The starting design was an antibody Fv modelled against a transport-associated protein from Haliscomenobacter, possibly a single domain of it.

Target sequence: MISDEVLQPIEIQKKDIELALAGNESLDTNDIEVIVSGSNVKLVGQVNTWLQREEAGRIASNAAGVKSLDNELMVTFNEEYVY

Starting design: VH: QVQLQQSGADLVRPGASVKLSCTASGFKIKYTYMHWVKQRPEQGLEWIGRIRPKLGEIKYAPKFQDKATLTADTSSNTAYLQLSSLTSEDTAVYYCGRGKSISSWGQGTTLTVSS VL: DIVMTQSQKLMSTSVGDRVSITCKASQIVDDYLAWYQQKPGQSPKPLIYLASIRFTGVPDRFTGSGSGTDFTLTINNVQSDDLADYFCLQYYDTPFTFGAGTKLELK

A model of the two together, with the target as the first chain:
Amino acid sequence: MISDEVLQPIEIQKKDIELALAGNESLDTNDIEVIVSGSNVKLVGQVNTWLQREEAGRIASNAAGVKSLDNELMVTFNEEYVY
Amino acid sequence: QVQLQQSGADLVRPGASVKLSCTASGFKIKYTYMHWVKQRPEQGLEWIGRIRPKLGEIKYAPKFQDKATLTADTSSNTAYLQLSSLTSEDTAVYYCGRGKSISSWGQGTTLTVSS
Amino acid sequence: DIVMTQSQKLMSTSVGDRVSITCKASQIVDDYLAWYQQKPGQSPKPLIYLASIRFTGVPDRFTGSGSGTDFTLTINNVQSDDLADYFCLQYYDTPFTFGAGTKLELK
């Protein structure tokens, strides 16, 4: 039997998410706002590519205590990229 | 290749108003905080306020609430600082900045208020 | 308003030395503390955010430490190019406030 104190919900720490995002070299975390509400995290702001948006979401989703993610990051290209 | 290009130096008379501009490239101002900061040699750096155009959120430092007006034109990717009822105390260098922690700064605009 | 105090107004050092510049907040600002370098006639250049994270392109010899109210910018192996004013900024709560600055000069 596991004690309830051992299984208590982990409170999301906004700072821990911000530090995890900053550890990813491809993300500019100064344009990413992390909003914590209960067990939900919302990401608001902008990134340059869809891959960056998905990576930011993955990092935030993996943080302790996160049960849901609302990824509202906009993908704003430095247009003129050649395909 | 984030860049913030500010309008040129200005010389104005007391009592007038001025509108300083900050045009961004390499990102969209719509989705970030844009800040304005005042610098005078003896008073150091003073945060004027910030605007987040997407959310319509504007915050001012209390001492600038009746002096400064922040606006943004997302179509031209340009932030503005309007200063009213100018006095000699408004003589300063004004910087725009971007991001939560002010990660990029414009080159500064020198404003001189002289009779 | 949160007051940011940089008690060292002027510091003298030599090339190759290690220098620590301090910044103290009047209230807890958690880790929302940034450091800037400014040379005469130039805009501030970003060094550190979230108390300890270097902005892109900042040399490893600049390190930030501290949390809550007491923060330190450490410059290892000081170079002549590091002669400048250094400011802290708290961005925990509005109005955001800067320290008065610490000028670093060579002996």

All structures and outcomes here were computed, and none was checked by experiment. Residues are numbered sequentially along each chain, not by an antibody scheme.

In the starting pose, CDR-H3 met an acidic patch. Heavy R98 formed salt bridges with target D28 and D31, heavy K100 paired with target E18, and heavy K100, S101 and S103 gathered around target N30. Heavy Y31 lay on target strand residues G45, Q46, M74 and T76, while the light chain covered the target helix from K15 to A22. Each round made replacements in the template, the best design up to that point.

## Round 1

Adding heavy I58L to the binder was predicted to leave binding about the same. Neither isomer made steady contact with the target from this CDR-H2 position, which probably explains the indifference. The starting design remained the template.

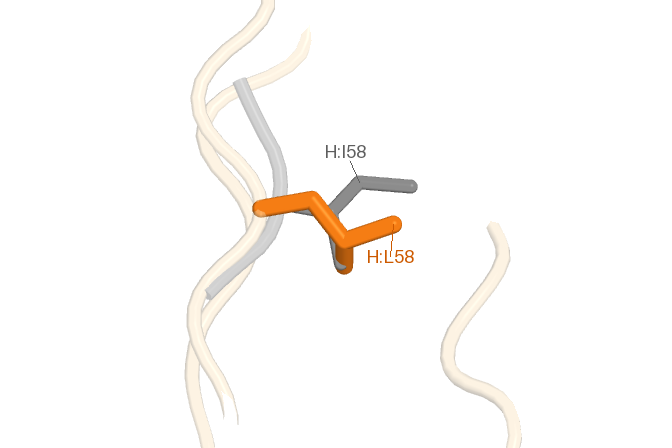
Heavy I58L, with no target residue near enough to draw; close-ups show old side chains in gray, new ones in orange and target residues in blue. Dashes in these pictures mark polar contacts in a single prediction; the text follows the consensus of the predictions, so the two can differ.

## Round 2

With the template as the baseline, heavy K54N and light I53V/Y92D raised predicted affinity. Heavy N54 in CDR-H2 grazed target V44, where lysine had made no steady contact. In CDR-L2, the smaller light V53 kept target A22 but gave up L19, and light position 92 stayed clear of the target. These contacts did not explain the gain. All three replacements entered the template.

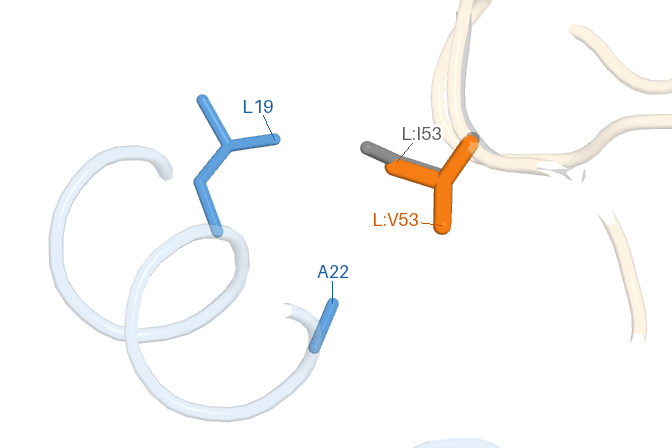
Light I53V beside target L19 and A22.

## Round 3

Benchmarked against the template, the light D31E/L50H variant ranked lower for predicted binding and was dropped. Light D31 in CDR-L1 had formed a salt bridge with target K15, which the longer glutamate only brushed, suggesting that reach mattered as well as charge. Histidine at light 50 kept the leucine's contact with target L19 but lost E18.

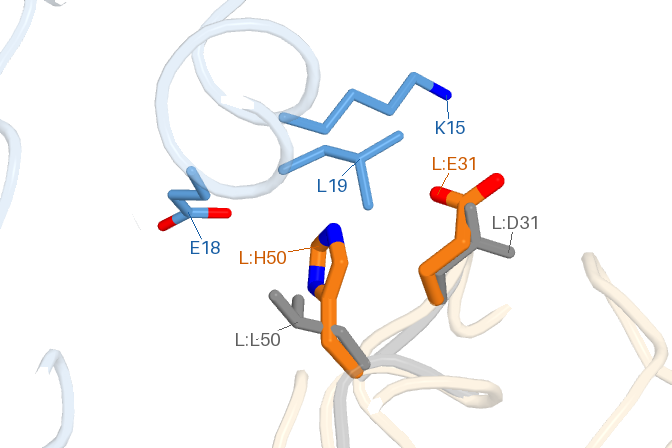
Light D31E/L50H with target K15, E18 and L19.

## Round 4

Heavy R52H was assessed, and the computed verdict was a gain. The CDR-H2 arginine had formed a salt bridge with target E33, whereas histidine made no lasting contact. Nearby, heavy L55 settled against target V44, so the shorter side chain may have allowed hydrophobic packing worth more than the charge pair. The replacement was carried forward.

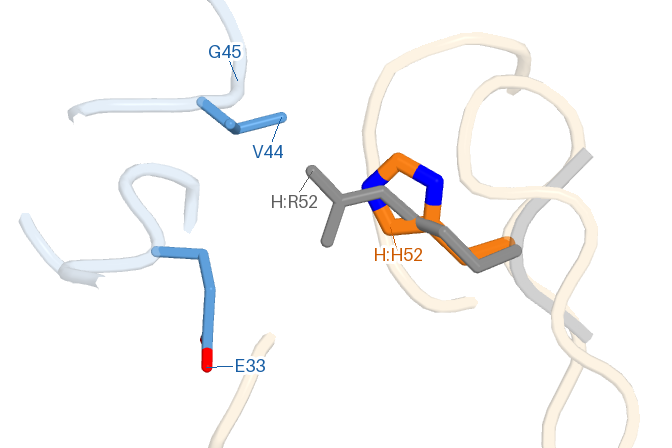
Heavy R52H near target E33, V44 and G45.

## Round 5

In the heavy K30R/I58L mutant, modelled binding was enhanced. Neither position held the target before or after, but heavy Y33 gained a hydrogen bond to target E33, suggesting an indirect effect. I58L alone had been neutral on an earlier template and K30R was never isolated, so the credit stayed uncertain. Both joined the template.

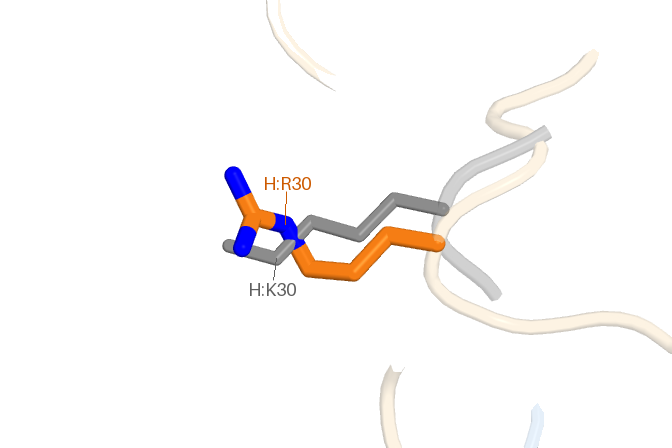
Heavy K30R, with no target residue close enough to show.

## Round 6

Predicted affinity following heavy T32L/G99L and light Y32W turned out far lower, and the template stood. The variant could not be placed reliably on the target. Heavy T32 had hydrogen-bonded to target D31, light Y32 had done so to target E18, and heavy G99 had skimmed target N30. Lost hydroxyls or crowding at the glycine could have been responsible.

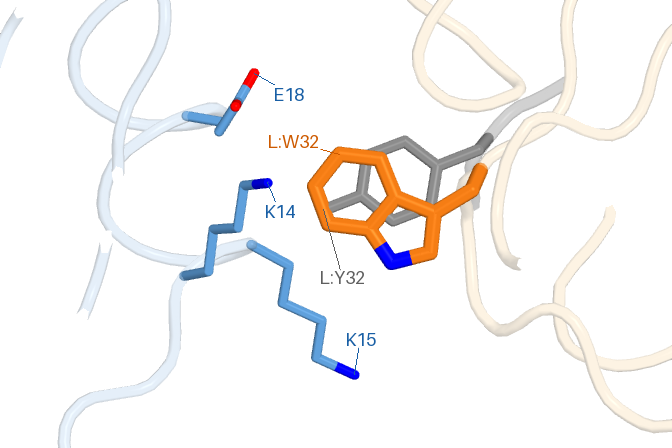
Light Y32W with target K14, K15 and E18.

## Round 7

Adding heavy K100T/S101L was expected to make binding weaker, and the pair was not kept. Threonine preserved the CDR-H3 backbone hydrogen bond to target N30 but, being short and neutral, lost the lysine's salt bridges to target E18 and E33 and its bond to the I32 backbone. Leucine gave up the serine's hydrogen bonding to target N30.

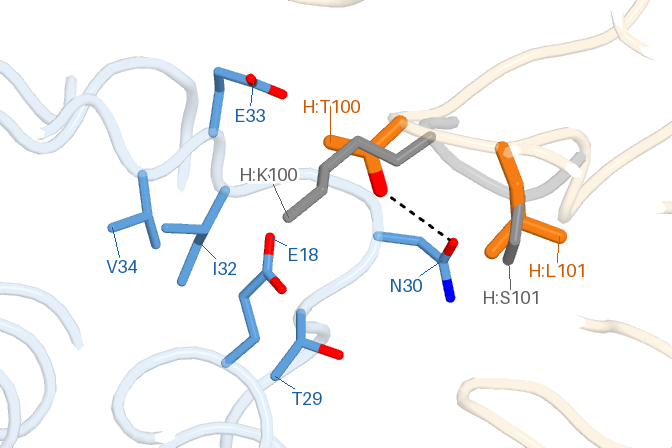
Heavy K100T/S101L among target E18, N30, I32 and E33.

## Round 8

Relative to the template, heavy K100R with light Y49P/V53D sharply lowered computed affinity. Arginine kept the salt bridges, but lost the bond to the target I32 backbone and brought its positive charge near target K14. Proline removed the light framework tyrosine's packing on target A22 and hydrogen bond to T29. Charged light D53 scarcely met the nonpolar target A22. The variant was discarded.

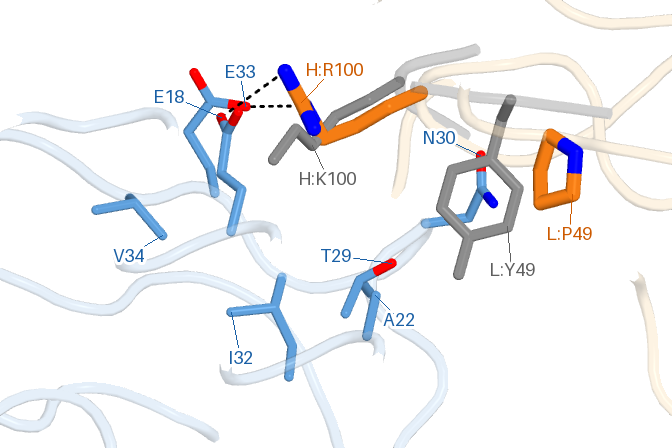
Heavy K100R and light Y49P with target E18, A22, T29, N30, I32 and E33.

## Round 9

Against the template, the variant with heavy R98H/K100Q and light L50K ranked far lower for predicted binding and was set aside. No dependable pose emerged. Largely neutral residues had replaced the CDR-H3 charges that paired with target D28, D31, E18 and E33, a plausible cause, although the light leucine resting on target E18 and L19 was gone too.

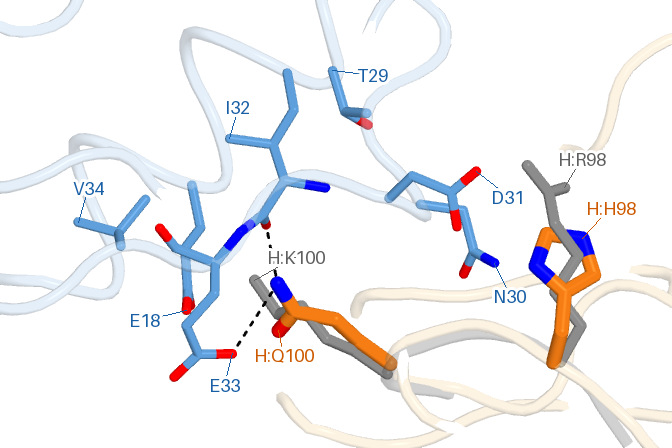
Heavy R98H/K100Q with target E18, N30, D31 and E33.

## Round 10

For heavy L55K/S101K with light D31T, the computed verdict was a large loss. Heavy K55 traded packing on target E33 and V44 for a salt bridge with E33. Heavy K101 lost the serine's hydrogen bonding to target N30, its neighbour K100 let go of the target I32 backbone, and light T31 no longer held target K15. Light D30 paired with K15 instead, apparently without making up the difference. Nothing was kept.

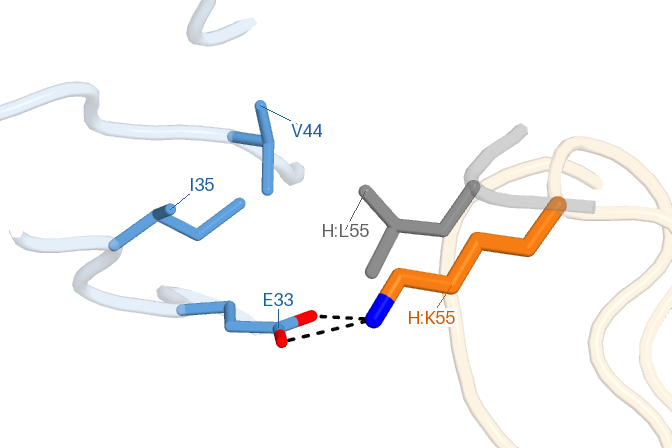
Heavy L55K beside target E33, I35 and V44.

## Round 11

In the mutant carrying heavy K100Y and light Y32W/V53L, modelled binding was greatly diminished, so the template stayed. With no trustworthy pose, the new contacts were unknown. Heavy K100 and light Y32 had both engaged target E18, and bulkier, uncharged rings may have suited that site poorly. Light V53 had rested on target A22.

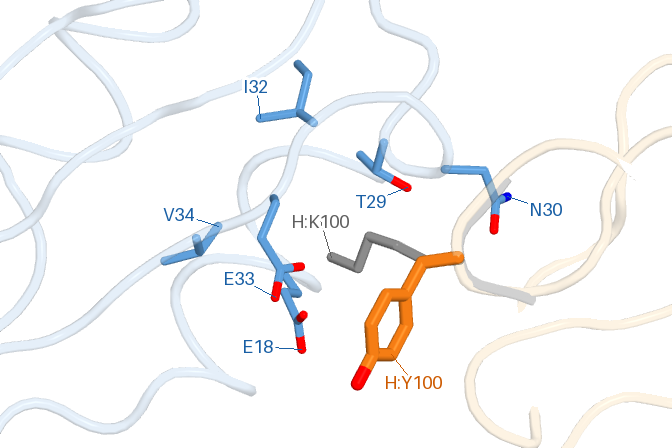
Heavy K100Y laid onto the earlier design's pose, with target E18, N30, I32 and E33.

## Round 12

After heavy F27S/G99N and light Y49Q, predicted affinity came out much lower, and the variant was dropped. Each new side chain found a partner: heavy S27 bonded to target Q46, while heavy N99 and light Q49 met target N30. However, the tyrosine's contacts with target A22 and T29 vanished, heavy Y33 and K100 lost their polar links to target E33, and light L50 left target E18. The new contacts seemingly displaced more useful ones.

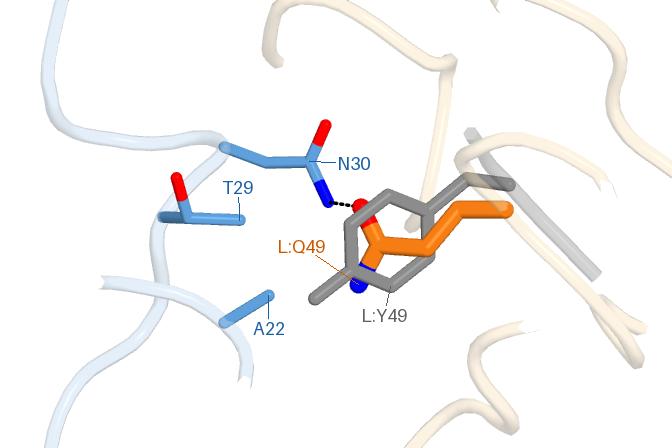
Light Y49Q with target A22, T29 and N30.

## Round 13

Introducing heavy L55I was predicted to make little difference to binding. Isoleucine lay against target E33 and V44 just as leucine had, suggesting that this spot accepted either branching of an aliphatic side chain. The template retained leucine.

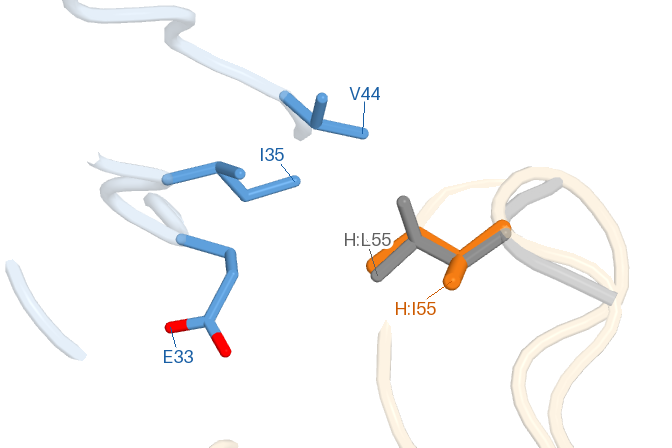
Heavy L55I against target E33, I35 and V44.

## Round 14

With the template as the reference, heavy R98I and light D31Y greatly lowered modelled affinity and were not adopted. Isoleucine could not replace the arginine's salt bridges to target D28 and D31. The tyrosine lost the charge pair with target K15, though it packed on K15 and L19 and hydrogen-bonded to E18 and the K15 backbone. Broader contact with the helix apparently did not offset the lost charges.

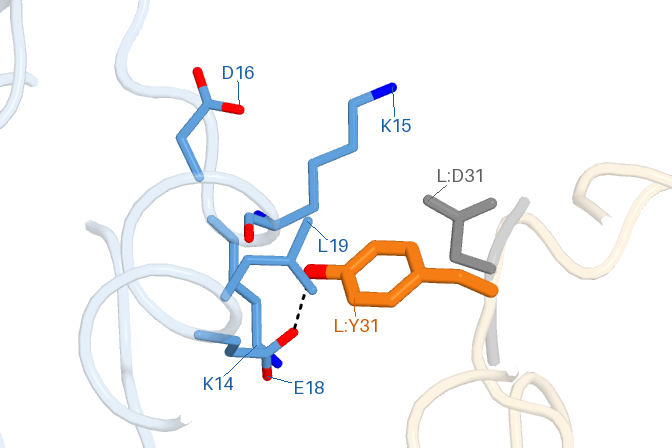
Light D31Y along target K14, K15, D16, E18 and L19.

## Round 15

Compared with the template, the light V53I variant ranked about equally for predicted binding. Restoring the original isoleucine kept the contact with target A22, which suggested that I53V had contributed little in round 2. Valine stayed in the template.

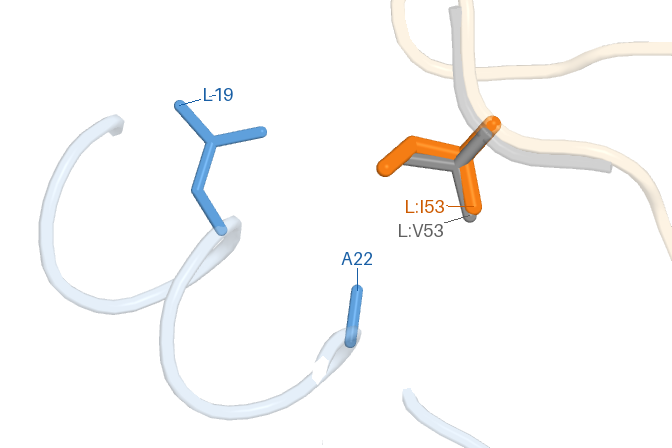
Light V53I next to target L19 and A22.

## Round 16

Heavy F27D was evaluated, and the predicted verdict was a loss. The CDR-H1 phenylalanine had only grazed target Q46. Aspartate packed against it but sat close to the like charge of target D31. Repulsion may explain why heavy T32, Y33 and R98 lost their links to target D31, E33 and D28, respectively. Phenylalanine was retained.

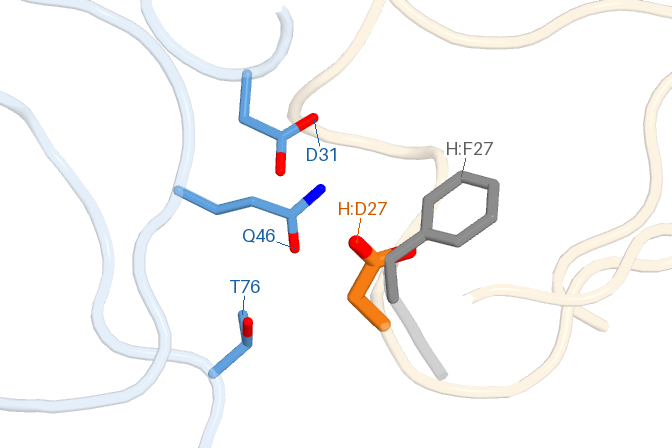
Heavy F27D with target D31, Q46 and T76.

## Round 17

In the mutant combining heavy K100Y with light D31Y, computed binding was severely diminished. Heavy Y100 kept backbone bonding to target N30 but lost the lysine's hold on target E18, I32 and E33. Light Y31 again exchanged the salt bridge with target K15 for hydrogen bonds, which seemed a poor substitute for charge pairing. Neither replacement was kept.

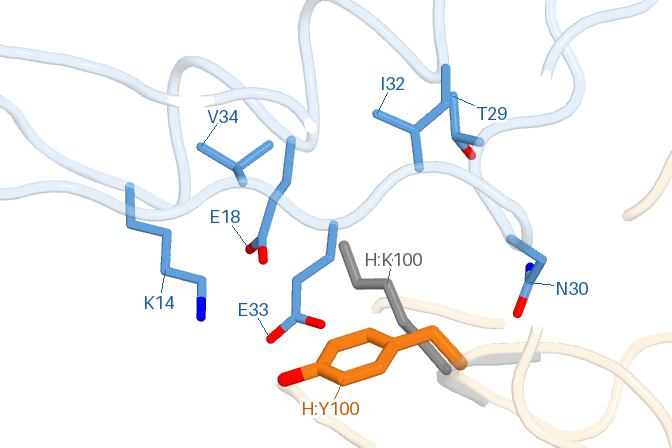
Heavy K100Y among target K14, E18, N30, I32 and E33.

## Round 18

Predicted affinity following heavy K28Y/Y31S and light L50W turned out far lower, leaving the template unchanged. Heavy Y31 had spanned target G45, Q46, M74 and T76, whereas serine reached only G45. Heavy Y28 added packing on target M74, and light W50 kept target E18 but lost L19. Heavy R98 also parted from target D28. Losing the ring that covered the strands may have mattered, but was not tested alone.

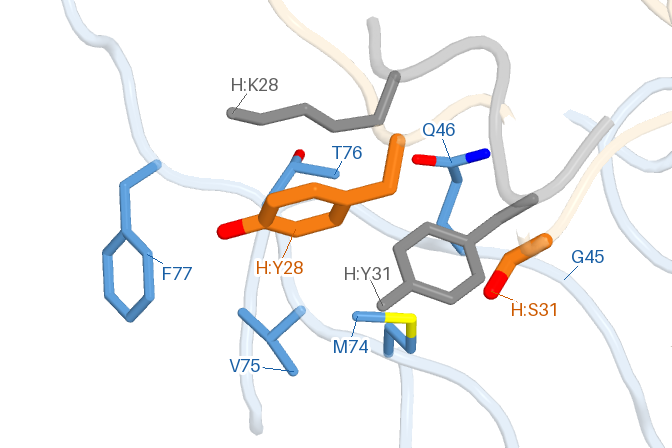
Heavy K28Y/Y31S over target G45, Q46, M74 and T76.

## The resulting design

The best design was the template from round 5, carrying heavy K30R/R52H/K54N/I58L and light I53V/Y92D. It ranked far above the start for predicted binding, with moderate confidence in its interface.

Final design: VH: QVQLQQSGADLVRPGASVKLSCTASGFKIRYTYMHWVKQRPEQGLEWIGRIHPNLGELKYAPKFQDKATLTADTSSNTAYLQLSSLTSEDTAVYYCGRGKSISSWGQGTTLTVSS VL: DIVMTQSQKLMSTSVGDRVSITCKASQIVDDYLAWYQQKPGQSPKPLIYLASVRFTGVPDRFTGSGSGTDFTLTINNVQSDDLADYFCLQYDDTPFTFGAGTKLELK

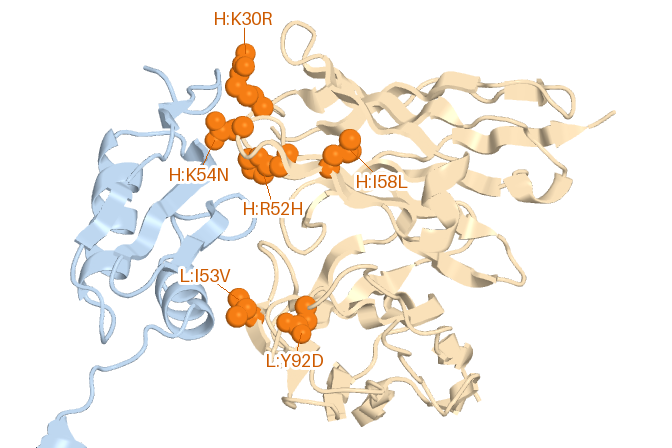
The whole final complex, with the target in pale blue, the binder in pale orange and side chains that differ from the start as orange spheres.

## What the predictions favored

The gains came from the edges of the interface while its centre was preserved. There, the predictions favored positive charge in CDR-H3: arginine at heavy 98 for target D28 and D31, and lysine at heavy 100 for target E18, E33 and the I32 backbone. Small residues, heavy G99 and S101, suited the space around target N30. Along the target helix, the favored set was a short acid at light 31 for K15, tyrosine at light 32 for E18, tyrosine at light 49 for A22 and T29, and leucine at light 50 for E18 and L19. Aromatic heavy Y31 covered the strands, with heavy T32 and Y33 offering hydrogen bonds to target acids. These preferences were inferred from contacts and combined replacements, so their individual weights remained unknown.

Single replacements showed that the predictions accepted leucine or isoleucine at heavy 55 and valine or isoleucine at light 53, and preferred histidine to a salt-bridging arginine at heavy 52. They disfavored aspartate at heavy 27, near target D31, along with every combination that replaced heavy R98 or K100, enlarged heavy G99 or S101, or removed heavy Y31, light Y32 or light Y49.